Nanobody variants against an Aha1-like domain from Bacteroidota

The target is a Bacteroidota protein containing an Activator of Hsp90 ATPase homologue 1/2-like C-terminal domain. Its site is mostly helical, bordered by strands and loops, and mixes hydrophobic and charged side chains.

Target sequence: MAKIIRHQFFYSHPQETVWEYLTKPELMEQWLMKNDFQPIIGQDFQFRTNPIPGLNFDGIFYCKVLEIVPFSRLSYSWKSGPGEGKITLDSIVIWELKPTDKGTEVFLEHSGFAKKENLDFYNGLYTGWLEKFDKIKNLLDAAEHGTINA

Starting nanobody sequence: QVQLVESGGGLVQAGGSLRLSCAASGSTSSIKVTGWYRQAPGKQRELVAAISSKGLYSYADSVKGRFTISRGNAKNTVYLQMNSLSVEDTAVYYCAAKPLSLGLLMPSGNKKGYWGQGTQVTVSS

Computed backbone of the complex, before any changes:
């Protein structure tokens, strides 16, 4: 099978707190994208951002919740394309959280980059996810000190 | 404006090591992610490793355990230590920098990023 994005990071924050940043729309908007996520298996939802014509991307990720194991596992489909009902990337995002004595290990797997045309998505999402993990860390640290930048 | 210059490429026997450097100059405080990419003849350019401005890093599956990405003390140089090289690692290696977080999908090296000229790595059997 084709390339798979795998990231593993540690946050010195409780598993339940980290989980909120992956499952509450208002928190996900702060580090990822505007969205209407609902924690309901089978529910369709979207992430919305700016179009990128050079990637055949209309600015919308069309998602469906596949799995939820509270506080530990979340997966959803991740489809995108140029719009008008066309899909050029059909992929799956899997989040896993494992508690440790000092915080939470977070695993991300993003798979489905089977076609040559998907390599630009793979390259972009790989570094995009990495940048977003820096953002989550900043938000978690700020919230711990009772300061949240609006 | 950011300029990137790669160095450290060359010819090496299989099983050997090389260390690539990516020196950044200009408006370097705007860089959020630096990545190493490679392109073998007739193949598409692929990501090898990336490091964020806060020091988080990750690797493509094909190089995990063999390659190490790191940042120099001054933070304007990113290194790629390549160990246990094989013929399949032969490629032109490019560094690229992603300046701002404008969205998850913003290509870090294709259209809105900064790229170096590339450095050739050739692994002989």
């Amino acid at each position: 099978m084709a390339k798979i994005i795998r990231h593993q990071f540690f946050y010195s924050h409780p598993q339940e707190t980290v989980w909120e940043y992956l499952t509450k729309p208002e928190l996900m908007e702060q580090w990822l994208m505007k969205n209407d996520f609902q924690p309901i298996i089978g529910q369709d939802f979207q992430f919305r951002t700016n179009p990128i014509p050079g990637l055949n991307f209309d600015g919308i990720f069309y998602c469906k919740v596949l799995e939820i194991v509270p506080f530990s596992r979340l997966s959803y489909s991740w489809k995108s394309g140029p719009g008008e009902g066309k899909i050029t990337l059909d992929s799956i995002v899997i989040w896993e959280l494992k508690p440790t004595d000092k915080g939470t290990e977070v695993f991300l797997e993003h798979s489905g980059f089977a076609k040559k045309e998907n390599l630009d998505f793979y390259n972009g999402l790989y570094t995009g996810w990495l940048e977003k993990f820096d953002k989550i860390k900043n938000l978690l640290d700020a919230a711990e000190h009772g300061t949240i930048n609006a | 404006q950011v300029q990137l210059v790669e160095s450290g490429g060359g010819l090496v026997q299989a099983g050997g090591s090389l260390r690539l450097s990516c020196a950044a100059s200009g408006s370097t405080s705007s860089i959020k992610v630096t990545g190493w990419y490679r392109q073998a003849p007739g193949k598409q350019r692929e990501l090898v490793a990336a490091i964020s401005s806060k020091g988080l890093y990750s690797y493509a599956d094909s190089v995990k355990g063999r390659f190490t990405i790191s940042r120099g003390n001054a933070k304007n140089t990113v290194y790629l230590q390549m160990n246990s090289l094989s013929v399949e690692d032969t490629a032109v290696y490019y560094c690229a920098a992603k300046p701002l977080s404008l969205g998850l999908l913003m290509p870090s090296g294709n259209k809105k990023g900064y790229w170096g000229q590339g450095t050739q790595v050739t692994v002989s059997s």

Numbering runs sequentially along each chain and follows no antibody scheme. All structures and binding outcomes are computational estimates, and none has been measured. Each step makes substitutions in the parent sequence, the best binder so far, and is compared with it.

Step 1. Ser58Gly/Ser101Ile/Leu104Ser is predicted to leave the binder weaker. In the parent, CDR2 Ser58 hydrogen-bonds to target His7, Tyr126 and the Arg6 backbone. In CDR3, Ser101 grazes target Glu131, while Leu104 rests against target Leu32, Trp78, Leu125, Gly128, Trp129 and Lys132. The variant cannot be placed reliably, but losing either the Ser58 hydroxyl or the leucine's packing could matter.

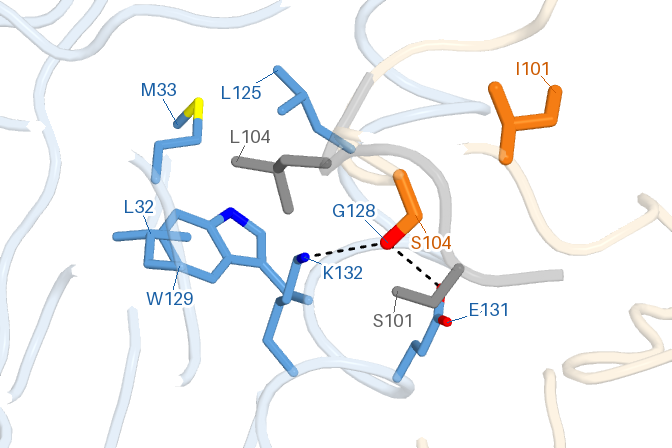
Leu104Ser and Ser101Ile near target Leu32, Trp129 and Glu131, with old side chains gray, new ones orange and target residues blue. Only one of the repeated predictions is pictured each time, with dashes for its possible hydrogen bonds; the discussion ignores those that don't recur across predictions.

Step 2. Ser52Phe/Leu104Thr has far lower predicted affinity than the parent sequence. Binder Ser52 lies against target Leu130 and hydrogen-bonds to Asp134. Phenylalanine cannot make that bond and may crowd the helix, while threonine offers less hydrophobic surface than leucine. No dependable pose emerges, and the effects cannot be separated.

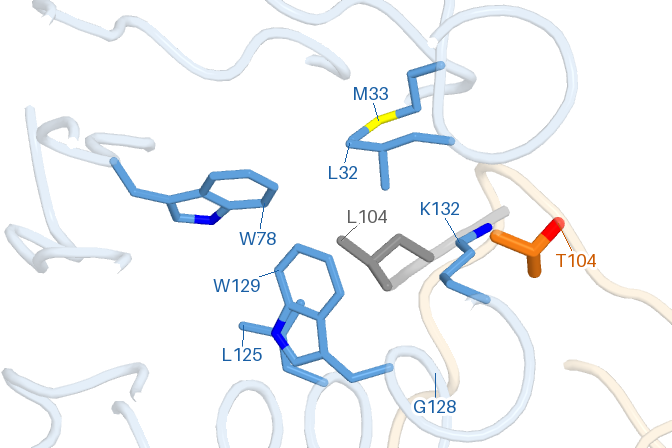
Leu104Thr beside target Leu32, Trp78 and Trp129.

Step 3. With Ser58Asp/Ser108Thr installed, the binder is expected to be inferior. Its placement becomes uncertain. Binder Ser108 has no stable target contact to lose, so suspicion falls on Asp58, whose carboxylate cannot donate a hydrogen bond to the target Arg6 backbone.

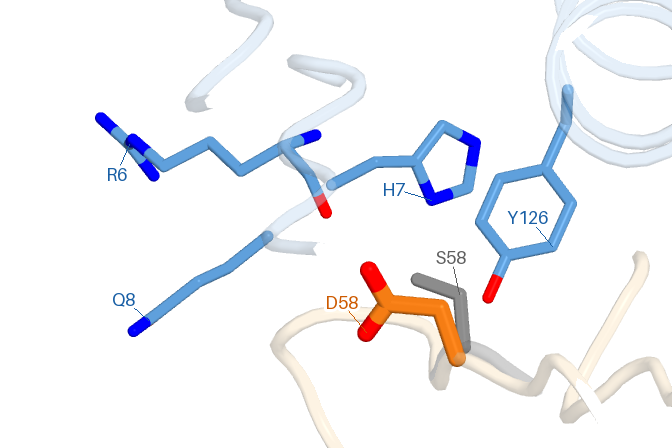
Ser58Asp beside target Arg6, His7 and Tyr126.

Step 4. Ser58Arg/Leu104Ile is a large predicted setback. Arginine may be too long for the serine's niche by target His7 and Tyr126, and isoleucine's branching may alter the fit against target Trp129. Without a trustworthy pose, both remain inferences.

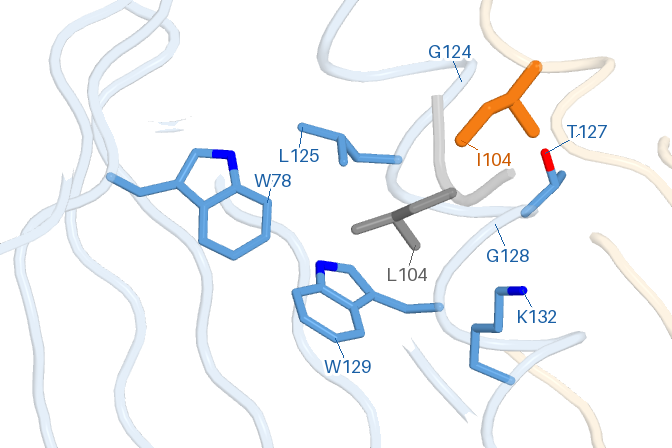
Leu104Ile laid onto the parent's pose, near target Trp78, Leu125 and Trp129.

Step 5. The model says Met106Ile strengthens the interface. Binder Met106 only brushes target Ile52, whereas isoleucine packs against Ile52, Phe57 and Phe61, suggesting that its shape suits this hydrophobic patch. Nearby contacts rearrange: binder Leu105 gains target Gly128, Trp129 and Lys132, while binder Leu104 leaves target Trp78 and Leu125. Binder Lys98 also loses its salt bridge to target Glu131. This variant becomes the parent sequence.

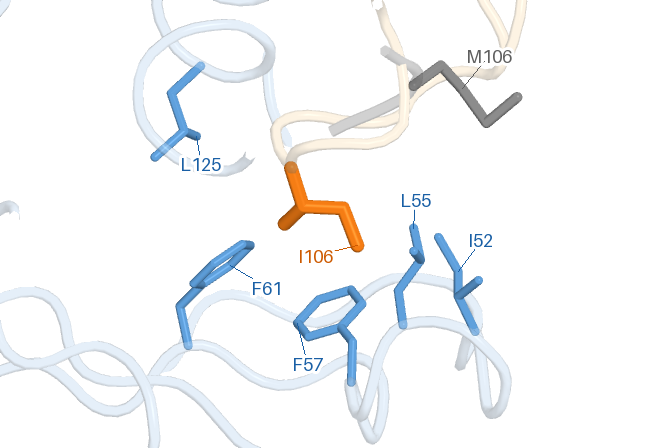
Met106Ile near target Ile52, Phe57 and Phe61, with the old binder laid onto the new pose.

Step 6. Ser52Gln/Ser53Asp/Lys111Pro gives a large loss in computed affinity. Glutamine may overshoot the hydrogen bond that Ser52 makes to target Asp134, and Asp53 would bring a like charge near that aspartate. Binder Lys111 hardly reaches target Asp120, but proline could distort CDR3. The complex is too uncertain to distinguish these causes.

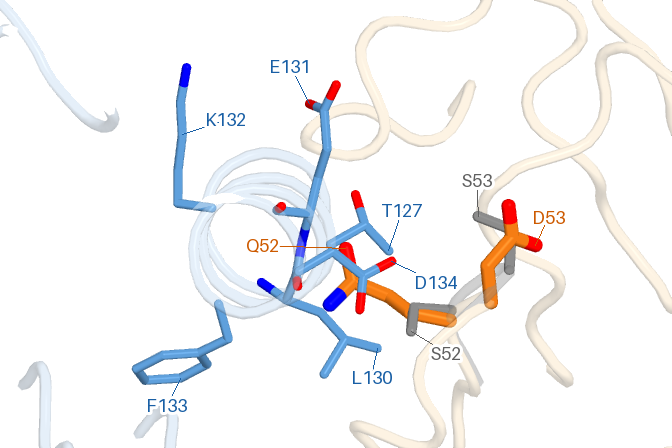
Ser52Gln and Ser53Asp laid onto the parent's pose, near target Leu130 and Asp134.

Step 7. Lys32Phe/Gly103Ala/Ile106Arg is predicted to make a much weaker binder. Binder Lys32 and Gly103 only skim target Glu131 and Lys132, respectively, while Ile106 fits against target Ile52, Phe57 and Phe61. A charge in that nonpolar patch is a plausible cause, though it is not tested alone and no reliable pose results.

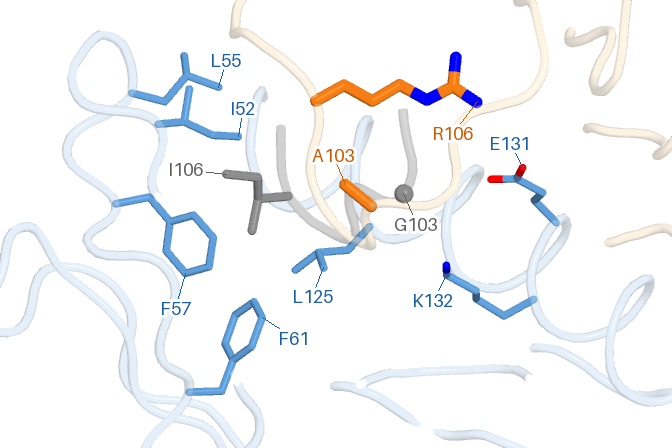
Ile106Arg and Gly103Ala laid onto the parent's pose, near target Ile52, Phe57, Phe61 and Lys132.

Step 8. Leu104Gly has predicted affinity similar to the parent's. Since the CDR3 rearrangement, binder Leu104 merely grazes target Ile52 and Gly128, and glycine makes similarly faint contacts around target Gly128 and Trp129. The side chain appears dispensable in this background. The substitution is not kept at this step.

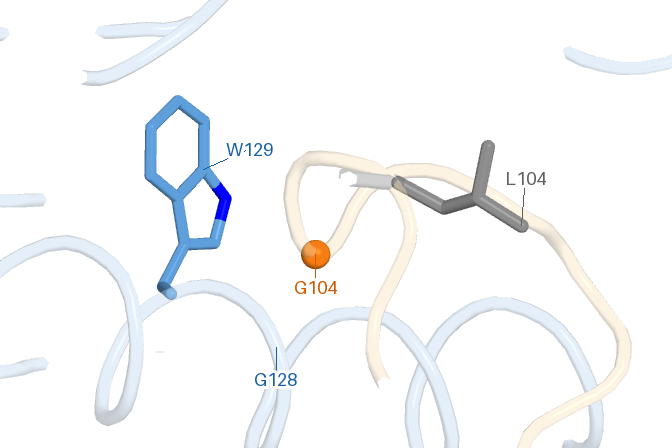
Leu104Gly near target Gly128 and Trp129, with the old binder laid onto the new pose.

Step 9. With Ser58Glu installed, the binder is expected to be far inferior. This substitution alone removes the hydroxyl that bonds to target Arg6, His7 and Tyr126, and leaves no convincing pose. Together with the glycine, aspartate and arginine variants, it suggests a need for a small hydrogen-bond donor.

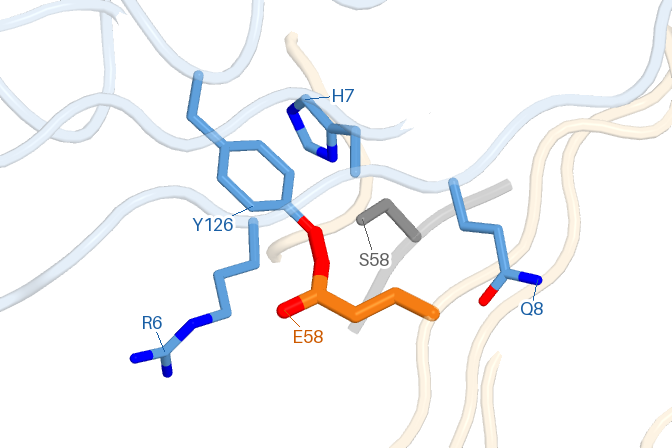
Ser58Glu beside target Arg6, His7, Gln8 and Tyr126.

Step 10. Ser53Thr/Ser101Lys/Ile106Val is a major setback in the model. Binder Ser53 scarcely meets target Asp134, and Ser101 has no persistent contact. Valine is a carbon short of isoleucine and may underfill the target patch at Ile52, Phe57 and Phe61. The pose is unresolved, however, and the other substitutions may contribute.

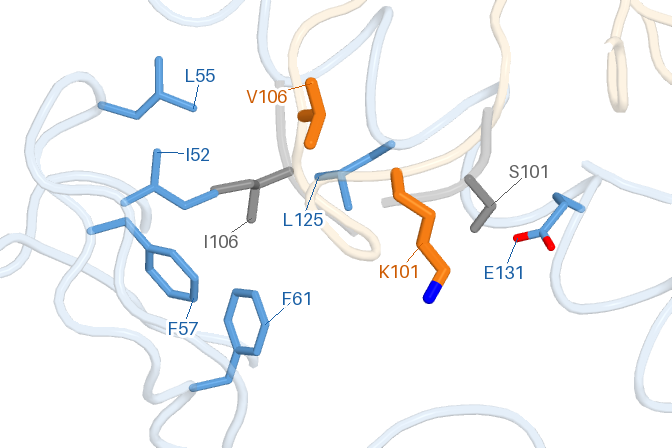
Ile106Val and Ser101Lys near target Ile52, Phe57, Phe61 and Glu131.

Step 11. The model says Leu56Ala/Tyr57Thr/Pro107Ser leaves the interface about as strong. The pose shifts, with binder Ala56 retaining target Phe9 and Phe133, and binder Thr57 forming a backbone hydrogen bond with target Gln8. Binder position 107 trades target Asp120 and Phe121 for Ile52, and framework Glu46 loses its salt bridge to target Lys3. Gains and losses seem to cancel, and the parent stays.

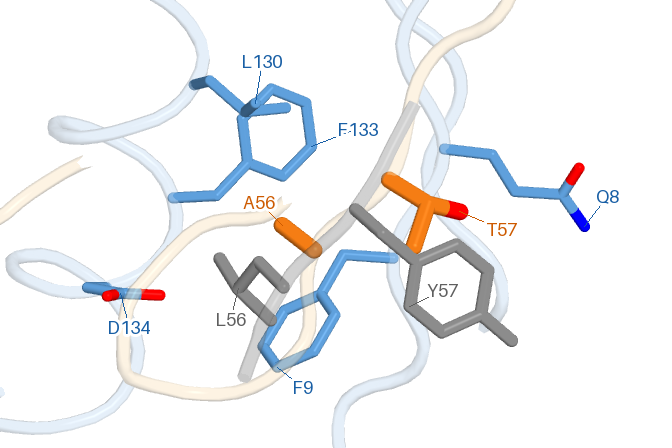
Leu56Ala and Tyr57Thr beside target Gln8, Phe9 and Phe133.

Step 12. Ile51Pro brings a steep loss in predicted affinity. Binder Ile51 has only marginal contact with target Leu130, so direct packing explains little. Proline may disturb the backbone that positions CDR2, consistent with the lack of a settled pose.

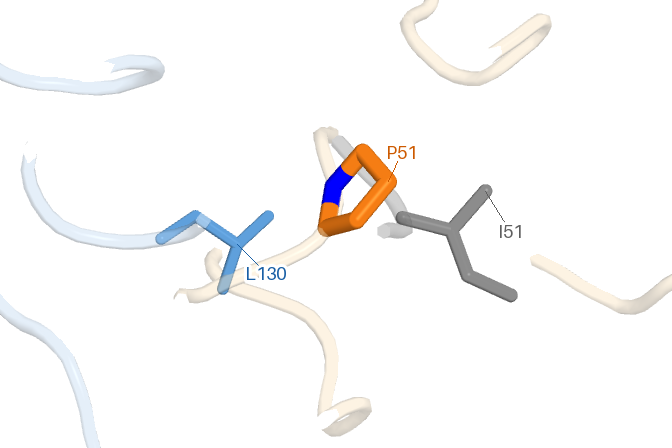
Ile51Pro laid onto the parent's pose, near target Leu130.

Step 13. Leu100Glu/Leu104Gly/Lys112Tyr is predicted to leave the binder stronger. Where Leu100 has no lasting contact, Glu100 forms a salt bridge with target Lys135, despite lying near the like-charged Glu131. Binder Ser53 and Ser101 gain hydrogen bonds to target Asp134 and Glu131, respectively, while binder Ile106 loses target Phe57. Gly104 touches the target lightly, and position 112 has no steady contact before or after. The new polar contacts may explain the gain, but no substitution can be credited alone. All three are carried forward.

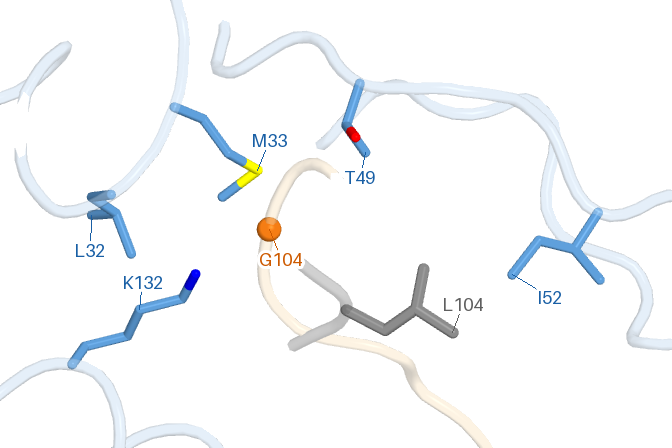
Leu104Gly near target Leu32, Met33, Thr49 and Lys132.

Step 14. Ile51Trp has lower computed affinity than the parent sequence. Both side chains only graze target Leu130, and binder Ile106 even regains target Phe57. The contacts do not explain the decline.

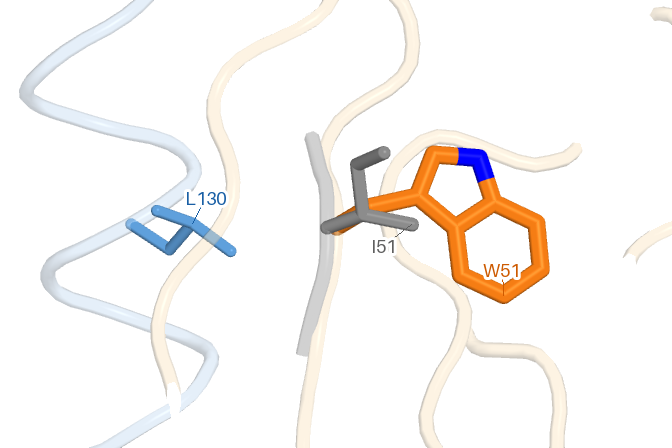
Ile51Trp beside target Leu130.

Step 15. With Lys54Tyr/Ser101Asp/Pro107Trp installed, the binder is expected to be markedly inferior. Tyr54 keeps the hydrogen bonds to target Asp134 and Asn138, Trp107 adds packing against target Thr127, and binder Lys98 recovers its salt bridge. Asp101, however, replaces serine's hydrogen bonds to target Glu131 with a nearby like charge, which may outweigh those additions.

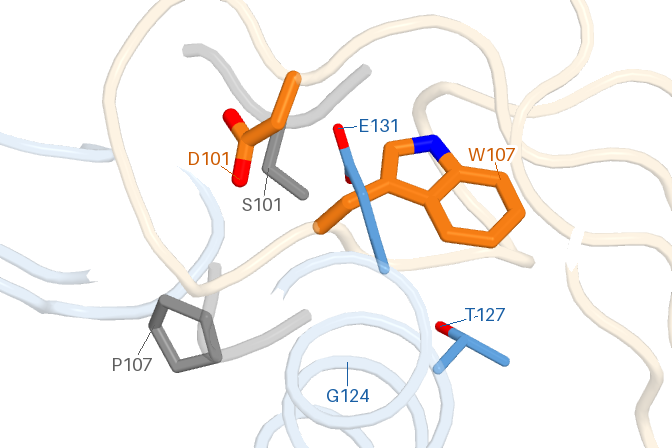
Pro107Trp and Ser101Asp near target Thr127 and Glu131, with the old binder laid onto the new pose.

Step 16. Lys54Arg/Leu105Met gives a large gain in predicted affinity. Met105 keeps the leucine's contacts with target Leu32, Trp78, Leu125, Gly128, Trp129 and Lys132 and adds Met33 and Phe61, suggesting that a longer, flexible chain fills the pocket better. Arg54 preserves the bonds to target Asp134 and Asn138 and packs against the latter, though it approaches the positive Lys137. Binder Ser108 and Gly109 gain hydrogen bonds to target Asp120. Neither substitution is tested alone, and both are kept.

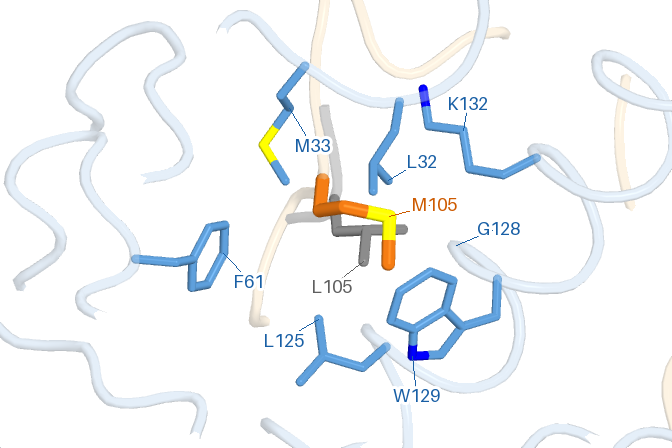
Leu105Met among target Leu32, Met33, Phe61 and Trp129.

The best design overall carries Lys54Arg/Leu100Glu/Leu104Gly/Leu105Met/Met106Ile/Lys112Tyr. It is predicted to bind far better than the start, with a confidently modelled interface.

Final sequence: QVQLVESGGGLVQAGGSLRLSCAASGSTSSIKVTGWYRQAPGKQRELVAAISSRGLYSYADSVKGRFTISRGNAKNTVYLQMNSLSVEDTAVYYCAAKPESLGGMIPSGNKYGYWGQGTQVTVSS

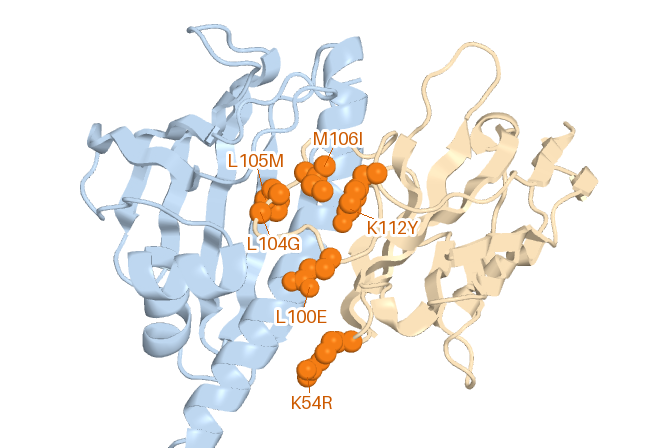
The whole final complex, with the target pale blue, the binder pale orange and side chains that differ from the start as orange spheres.

The predictions favor a hydrophobic CDR3 anchor, with binder Met105 in the target pocket lined by Leu32, Trp78 and Trp129, and binder Ile106 against target Ile52. With Ile106 present, position 104 can be glycine. In CDR2 they favor small hydroxyl side chains, most clearly Ser58 by target His7 and Tyr126, and probably Ser52 by target Asp134. Binder Arg54, Glu100 and Ser101 supply polar partners along the target helix, residues 108 to 110 bond to target Asp120, and framework Glu46 and Asp61 pair with target Lys3 and Arg6.

The predictions disfavor replacing binder Ser58 or putting proline or tryptophan at position 51. Less directly, the combined substitutions argue against bulk at 52, aspartate at 101, and a charged or shorter side chain at 106.